The target is an ACB (acyl-CoA-binding) domain-containing protein from the fungal order Agaricales. Its site is built mostly from helices and mixes aromatic and aliphatic side chains with glutamines and lysines.

Target sequence: MRPFSSREFYIPRQSSSAIMSEAKFNKAVEIIQSLPKDGPVKPSQEDQLFFYARYKQATIGDVNTTRPGMLDFTGKAKWDAWASVKGTSKEDAYKQYVERLIEILKAAGDEASKKHIEEIEAA

The starting design is a 71-residue minibinder: PEEEEEEEDIDYIIELIIQIREVIRRIRNDIRELKNPDPEDGPILRDLIIESIIFNLKILKELLEELKEAQ

A model of the two together, with the target as the first chain:
Amino acid sequence: MRPFSSREFYIPRQSSSAIMSEAKFNKAVEIIQSLPKDGPVKPSQEDQLFFYARYKQATIGDVNTTRPGMLDFTGKAKWDAWASVKGTSKEDAYKQYVERLIEILKAAGDEASKKHIEEIEAA
Amino acid sequence: PEEEEEEEDIDYIIELIIQIREVIRRIRNDIRELKNPDPEDGPILRDLIIESIIFNLKILKELLEELKEAQ
């Protein structure tokens, strides 16, 4: 008889990547906020809208406003980007944000960018 | 014929003024957003807004030159 041999309570696969994704996302936001204007990392307009959409999706969720009118060019661009990710989970939005930033940092390849990648990966 | 041509010139001038007012409204809205950024939008959009302003300032300049020549 083995009354206390059952030490292990195993819960099938836990997604610890959700917790890591949020921490990495927060670091990525911090890095983007700190990017020097005259540095080698210059996200395109398309990249900026990519980051905006995932930021809104991760922090608020699905688009919850009406599309702005024809006169609001910037507002329409923002709304369209956010609407395009409707249904994306918070976890996936975190991952997509982080992955795109790492991709941009790798392409720049300078020492500051390599350091930022390490910061994201350690978060 | 001359009255008809003059009316068409006035209609064109009015259309230019409408377009100029719309472009100015777009620029003003972008400037307001730079001054009062929505913290819920995250950090990156400043450059997008600045590029929009620069683009619309070029359009405004062209419209103002066209209005000057139409008068």
């Amino acid at each position: 008889m083995r009354p206390f041999s059952s030490r292990e309570f195993y819960i099938p696969r836990q997604s610890s990547s959700a917790i890591m994704s949020e921490a990495k996302f927060n670091k990525a936001v911090e890095i983007i906020q700190s990017l020097p204007k005259d540095g080698p990392v210059k996200p395109s307009q398309e990249d900026q809208l990519f980051f905006y959409a995932r930021y809104k999706q991760a922090t608020i969720g699905d688009v919850n406003t009406t599309r702005p009118g024809m006169l609001d060019f910037t507002g329409k661009a923002k709304w369209d980007a956010w609407a395009s990710v409707k249904g994306t989970s918070k976890e996936d939005a975190y991952k997509q944000y982080v992955e795109r930033l790492i991709e941009i940092l790798k392409a720049a390849g300078d020492e500051a960018s390599k350091k930022h990648i390490e910061e994201i990966e350690a978060a | 014929p001359e009255e008809e041509e003059e009316e068409e010139d006035i209609d064109y001038i009015i259309e230019l003024i409408i377009q100029i007012r719309e472009v100015i409204r777009r620029i003003r809205n972008d400037i307001r957003e730079l001054k009062n950024p929505d913290p819920e939008d995250g950090p990156i959009l400043r450059d997008l807004i600045i590029e929009s302003i620069i683009f619309n300032l070029k359009i405004l300049k062209e419209l103002l030159e066209e209005l000057k020549e139409a008068q």

The loop between the binder's two helices lies against target I32, F51, Y52 and K78, while the helices reach target L71, F73 and T74. Every structure and outcome here is a computed prediction, with no binding measured. Each mutant is made from the best binder so far, called the parent, and compared with it.

## Mutant 1

P43V with R46S is expected to help. In the loop, valine keeps proline's contact with target I32 but trades V29, Q33 and Y55 for Q48, F51 and Y52, and neighbouring binder G42 gains a backbone hydrogen bond to target Y97. On helix 2, serine removes a positive charge near target K37. Either a better-seated loop or less repulsion could explain the gain, and both mutations are carried forward.

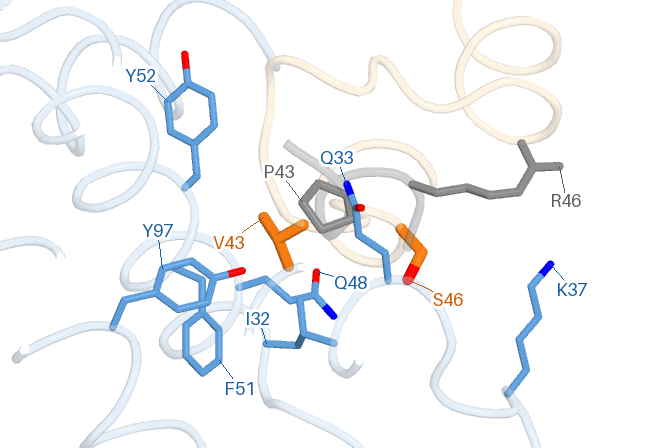
P43V and R46S near target I32, K37, F51 and Y52, with old side chains gray, new ones orange and target residues blue. These views use one predicted model apiece and draw its polar contacts as dashes; only those that persist from model to model count as bonds in the text.

## Mutant 2

G42L with I44Q is predicted to be strongly deleterious. In the parent's loop, G42 hydrogen-bonds to target Y97 and I44 rests against target Q33, but the mutant cannot be placed reliably. The loop may need glycine's small size and flexibility, though I44Q could also contribute.

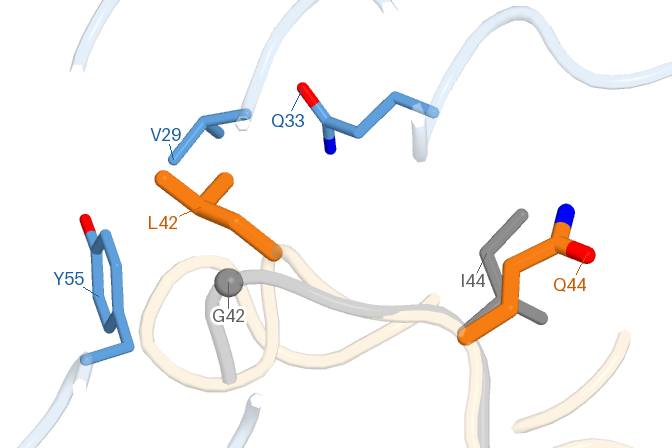
G42L and I44Q beside target V29, Q33 and Y55.

## Mutant 3

E40D with D41E is predicted to be neutral, so the parent stays. Loop position 40 still only grazes target Y55 and K56. Glutamate at 41 keeps aspartate's contact with target Y52 and its salt bridge to K78, suggesting that either acid fits.

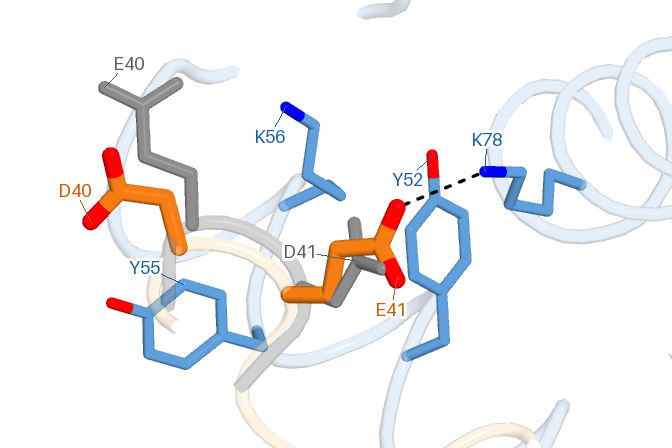
E40D and D41E with target Y52, Y55, K56 and K78.

## Mutant 4

D41Y with G42Y underperforms badly in silico, and no dependable complex emerges. The acid that paired with target K78 is gone, as is the glycine beside target Y97. Two adjacent aromatic rings may also crowd the loop.

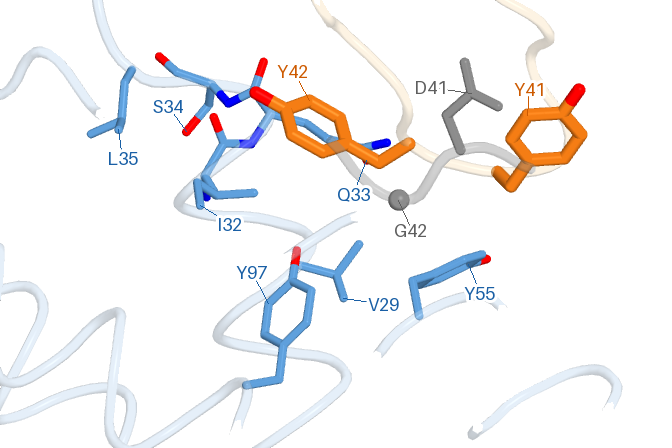
D41Y and G42Y, laid onto the parent's pose, near target I32, Q33, Y55 and Y97.

## Mutant 5

L45I with I49L is expected to hurt greatly. The parent's loop residue L45 nestles against target Q48, Y52 and K78, while I49 on helix 2 only brushes target T74. The mutant's placement is uncertain. Both swaps preserve size and hydrophobicity, so side-chain shape probably matters at one or both positions.

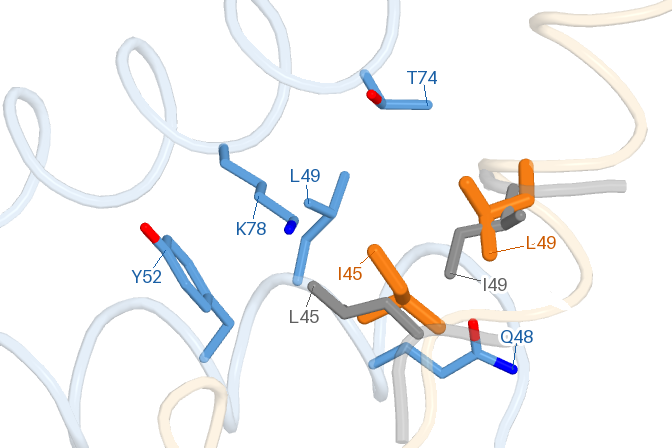
L45I and I49L with target Q48, Y52, T74 and K78.

## Mutant 6

I44M with L45E is far inferior by the score. These loop positions had touched target Q33 and the Q48, Y52 and K78 patch, respectively, but now the binder has no trustworthy position. Glutamate may be a poor substitute for leucine's nonpolar surface, even beside a lysine.

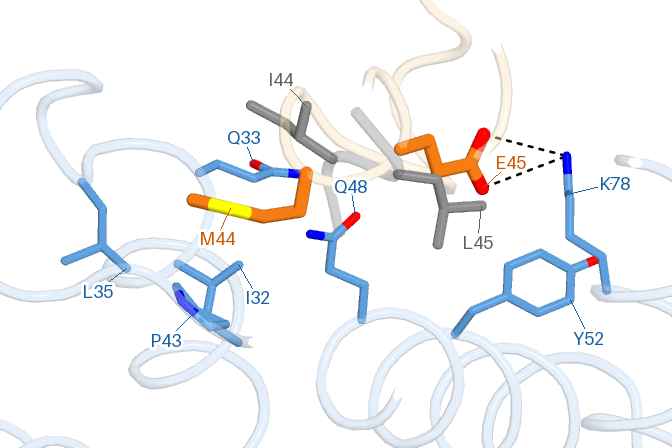
I44M and L45E near target Q33, Q48, Y52 and K78.

## Mutant 7

D41W with D47S is predicted to be highly deleterious, leaving the binding geometry unresolved. Tryptophan cannot make the loop's salt bridge to target K78, and serine shortens a helix 2 residue that lay against target Q45 and Q48. Either change could be responsible.

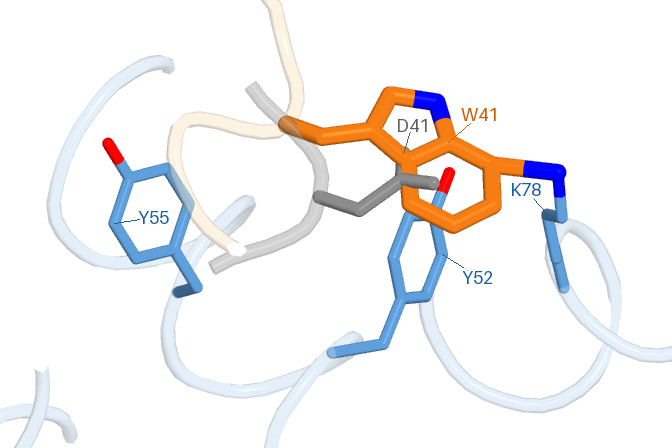
D41W beside target Y52, Y55 and K78.

## Mutant 8

L45N with F55I underperforms in silico. In the loop, asparagine keeps the contact with target K78 but loses Q48 and Y52. On helix 2, isoleucine still meets target F73, as phenylalanine did. Thinner packing at 45 seems the likelier cause, though it is not isolated.

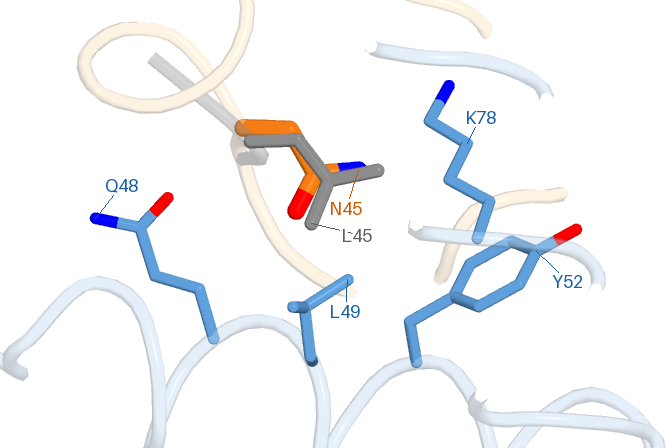
L45N with target Q48, L49, Y52 and K78.

## Mutant 9

R26A with K58R is expected to hurt. On helix 1, R26 leaned on target L71, which alanine scarcely reaches. Position 58 on helix 2 has no lasting target contact in either form, so losing the long side chain at 26 is the more plausible explanation.

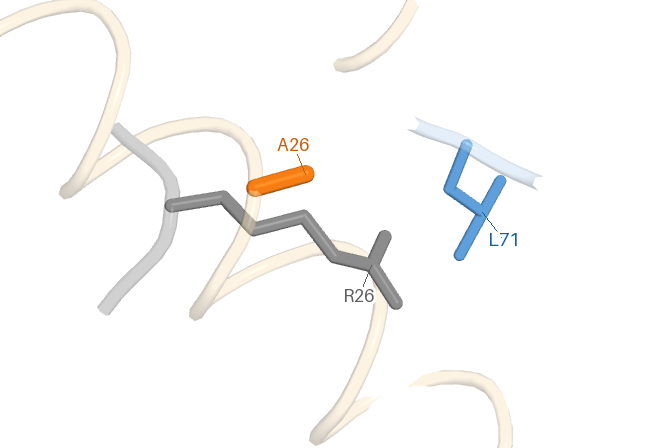
R26A beside target L71.

## Mutant 10

D41A with L48E underperforms by a wide margin in silico, with no reliable docking. Alanine removes the loop acid that paired with target K78. Glutamate puts a charge on helix 2 where leucine covered target T74 and A77, and burying that charge would probably be costly.

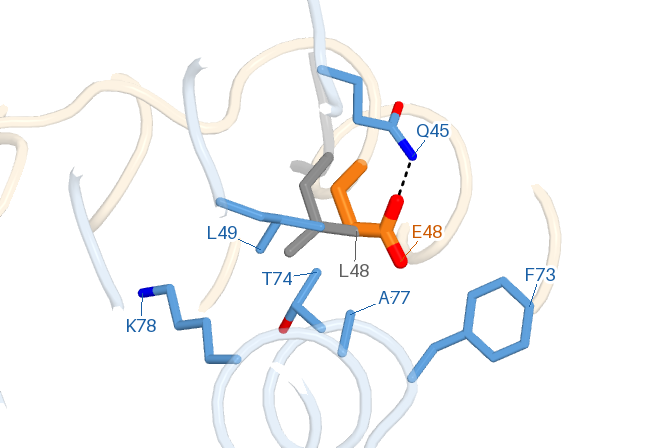
L48E among target Q45, L49, T74 and A77.

## Mutant 11

E51A with F55R, both on helix 2, is predicted to be beneficial. Alanine gives up a hydrogen bond to target Q45, while arginine keeps phenylalanine's contact with target F73, a pairing that can allow a cation-pi interaction. Elsewhere, binder V23 now meets target L71 and binder R26 forms a salt bridge with target D72, which may account for the gain. This mutant becomes the parent.

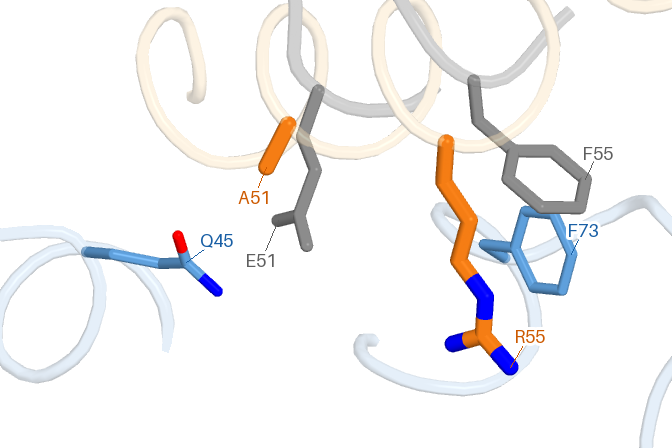
E51A and F55R with target Q45 and F73.

## Mutant 12

P39Y with S46N is much inferior by the score. The loop's P39 made a backbone hydrogen bond to target Q33, whereas tyrosine only skims target Q33 and Y55. Position 46 on helix 2 stays in marginal contact with target Q48. Proline's rigidity may help shape the loop.

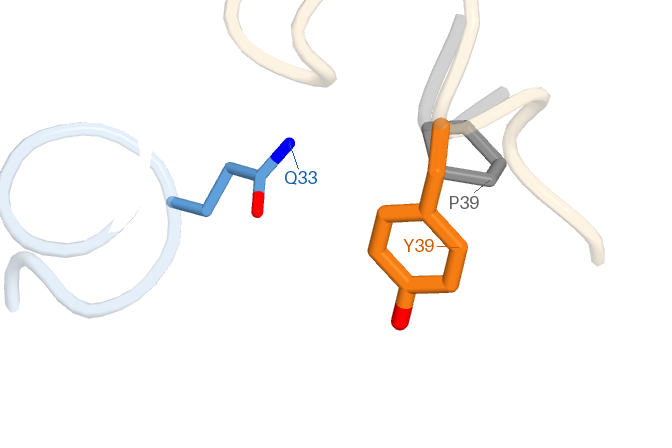
P39Y beside target Q33.

## Mutant 13

I44P with L48V outperforms the parent in silico. Proline preserves the loop's contact with target Q33. On helix 2, valine lets go of target Q45 and A77 but keeps L49, T74 and a backbone hydrogen bond to Q48. Binder S52 gains contacts with target F73 and T74, including a hydrogen bond to the T74 backbone. A stiffer loop or a smaller residue at 48 may let the helix settle closer, and both mutations are kept.

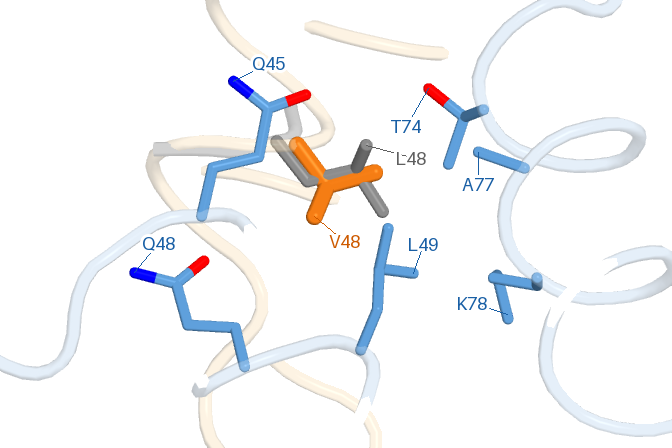
L48V among target Q45, Q48, L49, T74 and A77.

## Mutant 14

L45A with R55Y is expected to hurt severely. In the loop, alanine loses target Y52 and hardly reaches Q48 and K78, while tyrosine on helix 2 still contacts target F73. This again suggests that leucine fills an important space at 45.

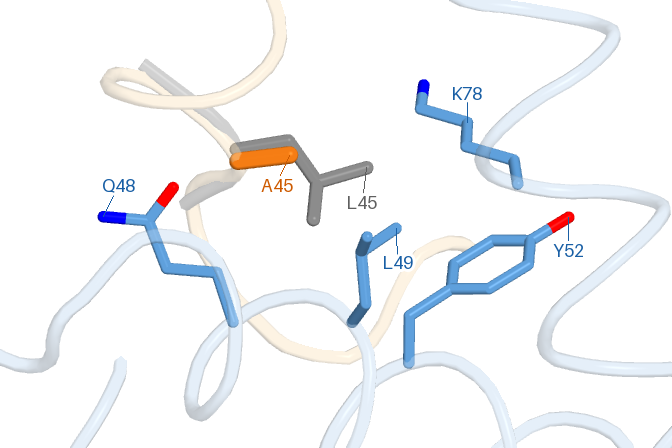
L45A with target Q48, L49, Y52 and K78.

## Mutant 15

E40D with S46T is about level by the score and is not adopted. Loop position 40 remains at the fringe of target Y55 and K56. On helix 2, position 46 hydrogen-bonds to target Q48 through its backbone, which serine and threonine both provide.

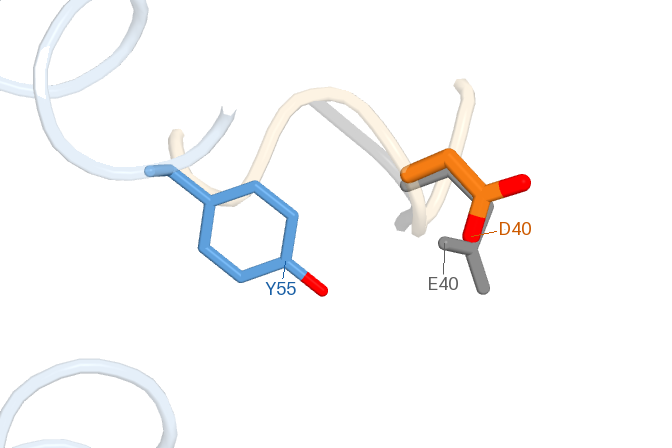
E40D beside target Y55.

## Mutant 16

V43I with D47Y is predicted to be neutral. Isoleucine keeps valine's contacts from the loop and adds target P43. Tyrosine on helix 2 retains target Q45 and Q48 and extends to target P43 and S44. The broader contact brings no evident benefit, and the parent stays.

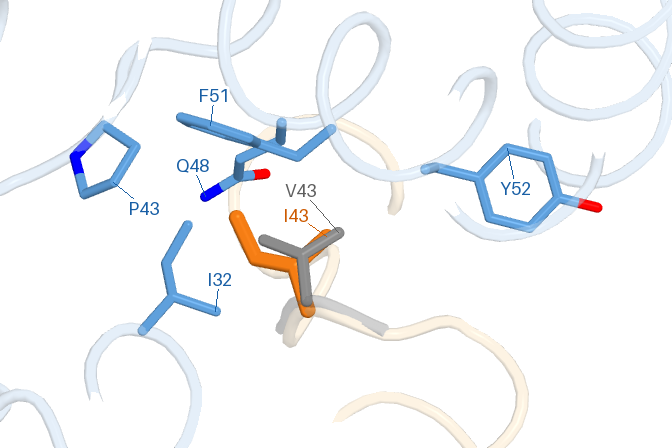
V43I among target I32, P43, Q48, F51 and Y52.

## Mutant 17

I49F with N56D, both on helix 2, is predicted to be strongly deleterious. Phenylalanine touches target T74 more fully than isoleucine did, but aspartate loses asparagine's contact with target F73 and its hydrogen bond to the L71 backbone. Aspartate's side chain lacks the amide donor that bond probably needs. Binder V23 and R26 also lose their hold on target L71.

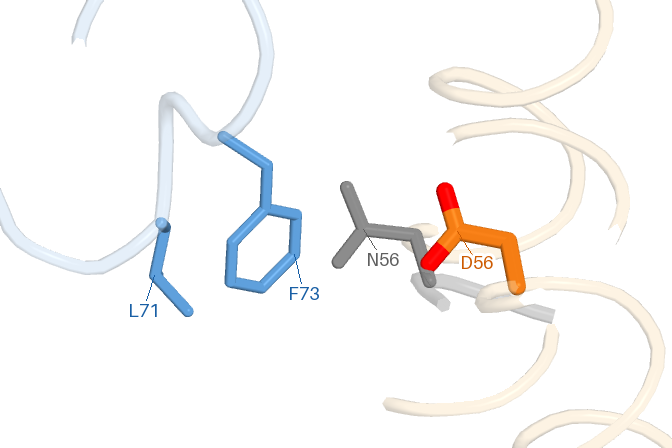
N56D with target L71 and F73.

## Mutant 18

D41N with L45K underperforms heavily in silico, and the complex cannot be modelled with confidence. Both loop positions had touched target Y52 and K78. Neutralising the acid removes a salt bridge, and the new lysine may repel target K78.

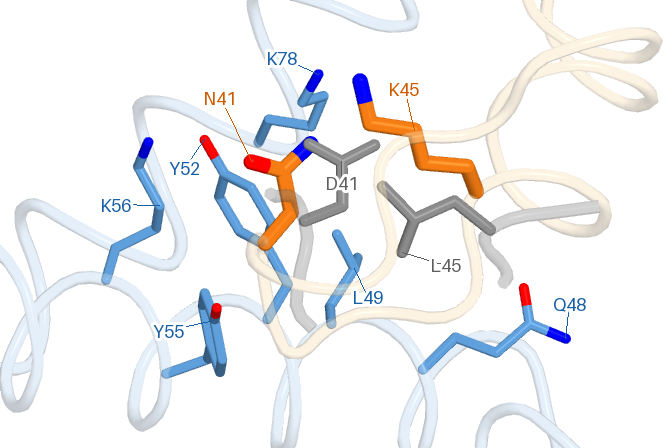
D41N and L45K, laid onto the parent's pose, near target Q48, Y52 and K78.

## Mutant 19

V48L with R55A, both on helix 2, is inferior by the score. Leucine regains target Q45 and A77, and alanine still touches target F73. However, binder S52 loses its contact with target F73 and its bond to the T74 backbone. That fits the idea that valine seats the helix better, though losing arginine may also matter.

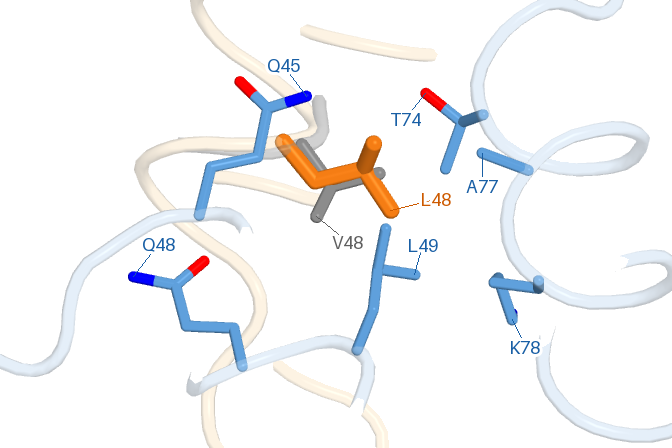
V48L among target Q45, Q48, L49, T74 and A77.

## What the target wants

The best design is mutant 13, which carries P43V, I44P, R46S, L48V, E51A and F55R. It far outperforms the start in silico, and its interface is predicted with confidence.

Its sequence: PEEEEEEEDIDYIIELIIQIREVIRRIRNDIRELKNPDPEDGVPLSDVIIASIIRNLKILKELLEELKEAQ

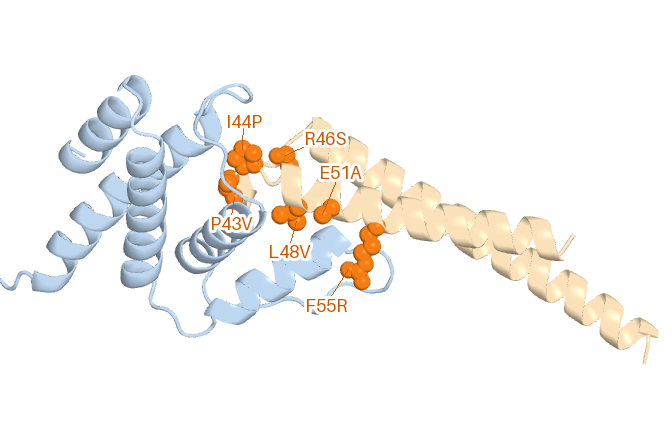
The whole final complex, with the target pale blue, the binder pale orange and side chains that differ from the start as orange spheres.

Because the mutations came in pairs, preferences at single positions are inferences. In the binder's loop, the predictions favor an acid at 41 for target K78, glycine at 42 beside target Y97, valine or isoleucine at 43 against target I32, F51 and Y52, and leucine at 45 against target Q48, Y52 and K78. Prolines at 39 and 44 suit the edge by target Q33.

On helix 2, the backbone of positions 46 to 48 engages target Q48. The predictions favor a compact hydrophobic residue at 48, with binder S52, R55, N56 and I59 gathered around target F73. From helix 1, V23 and R26 cover target L71, and the arginine pairs with target D72.

Conservative swaps at binder positions 40 and 46 appear tolerated. The predictions disfavor designs that remove the acid at 41, add bulk at 39 or 42, replace L45 even with isoleucine, shorten R26, or put an acid at 48 or 56.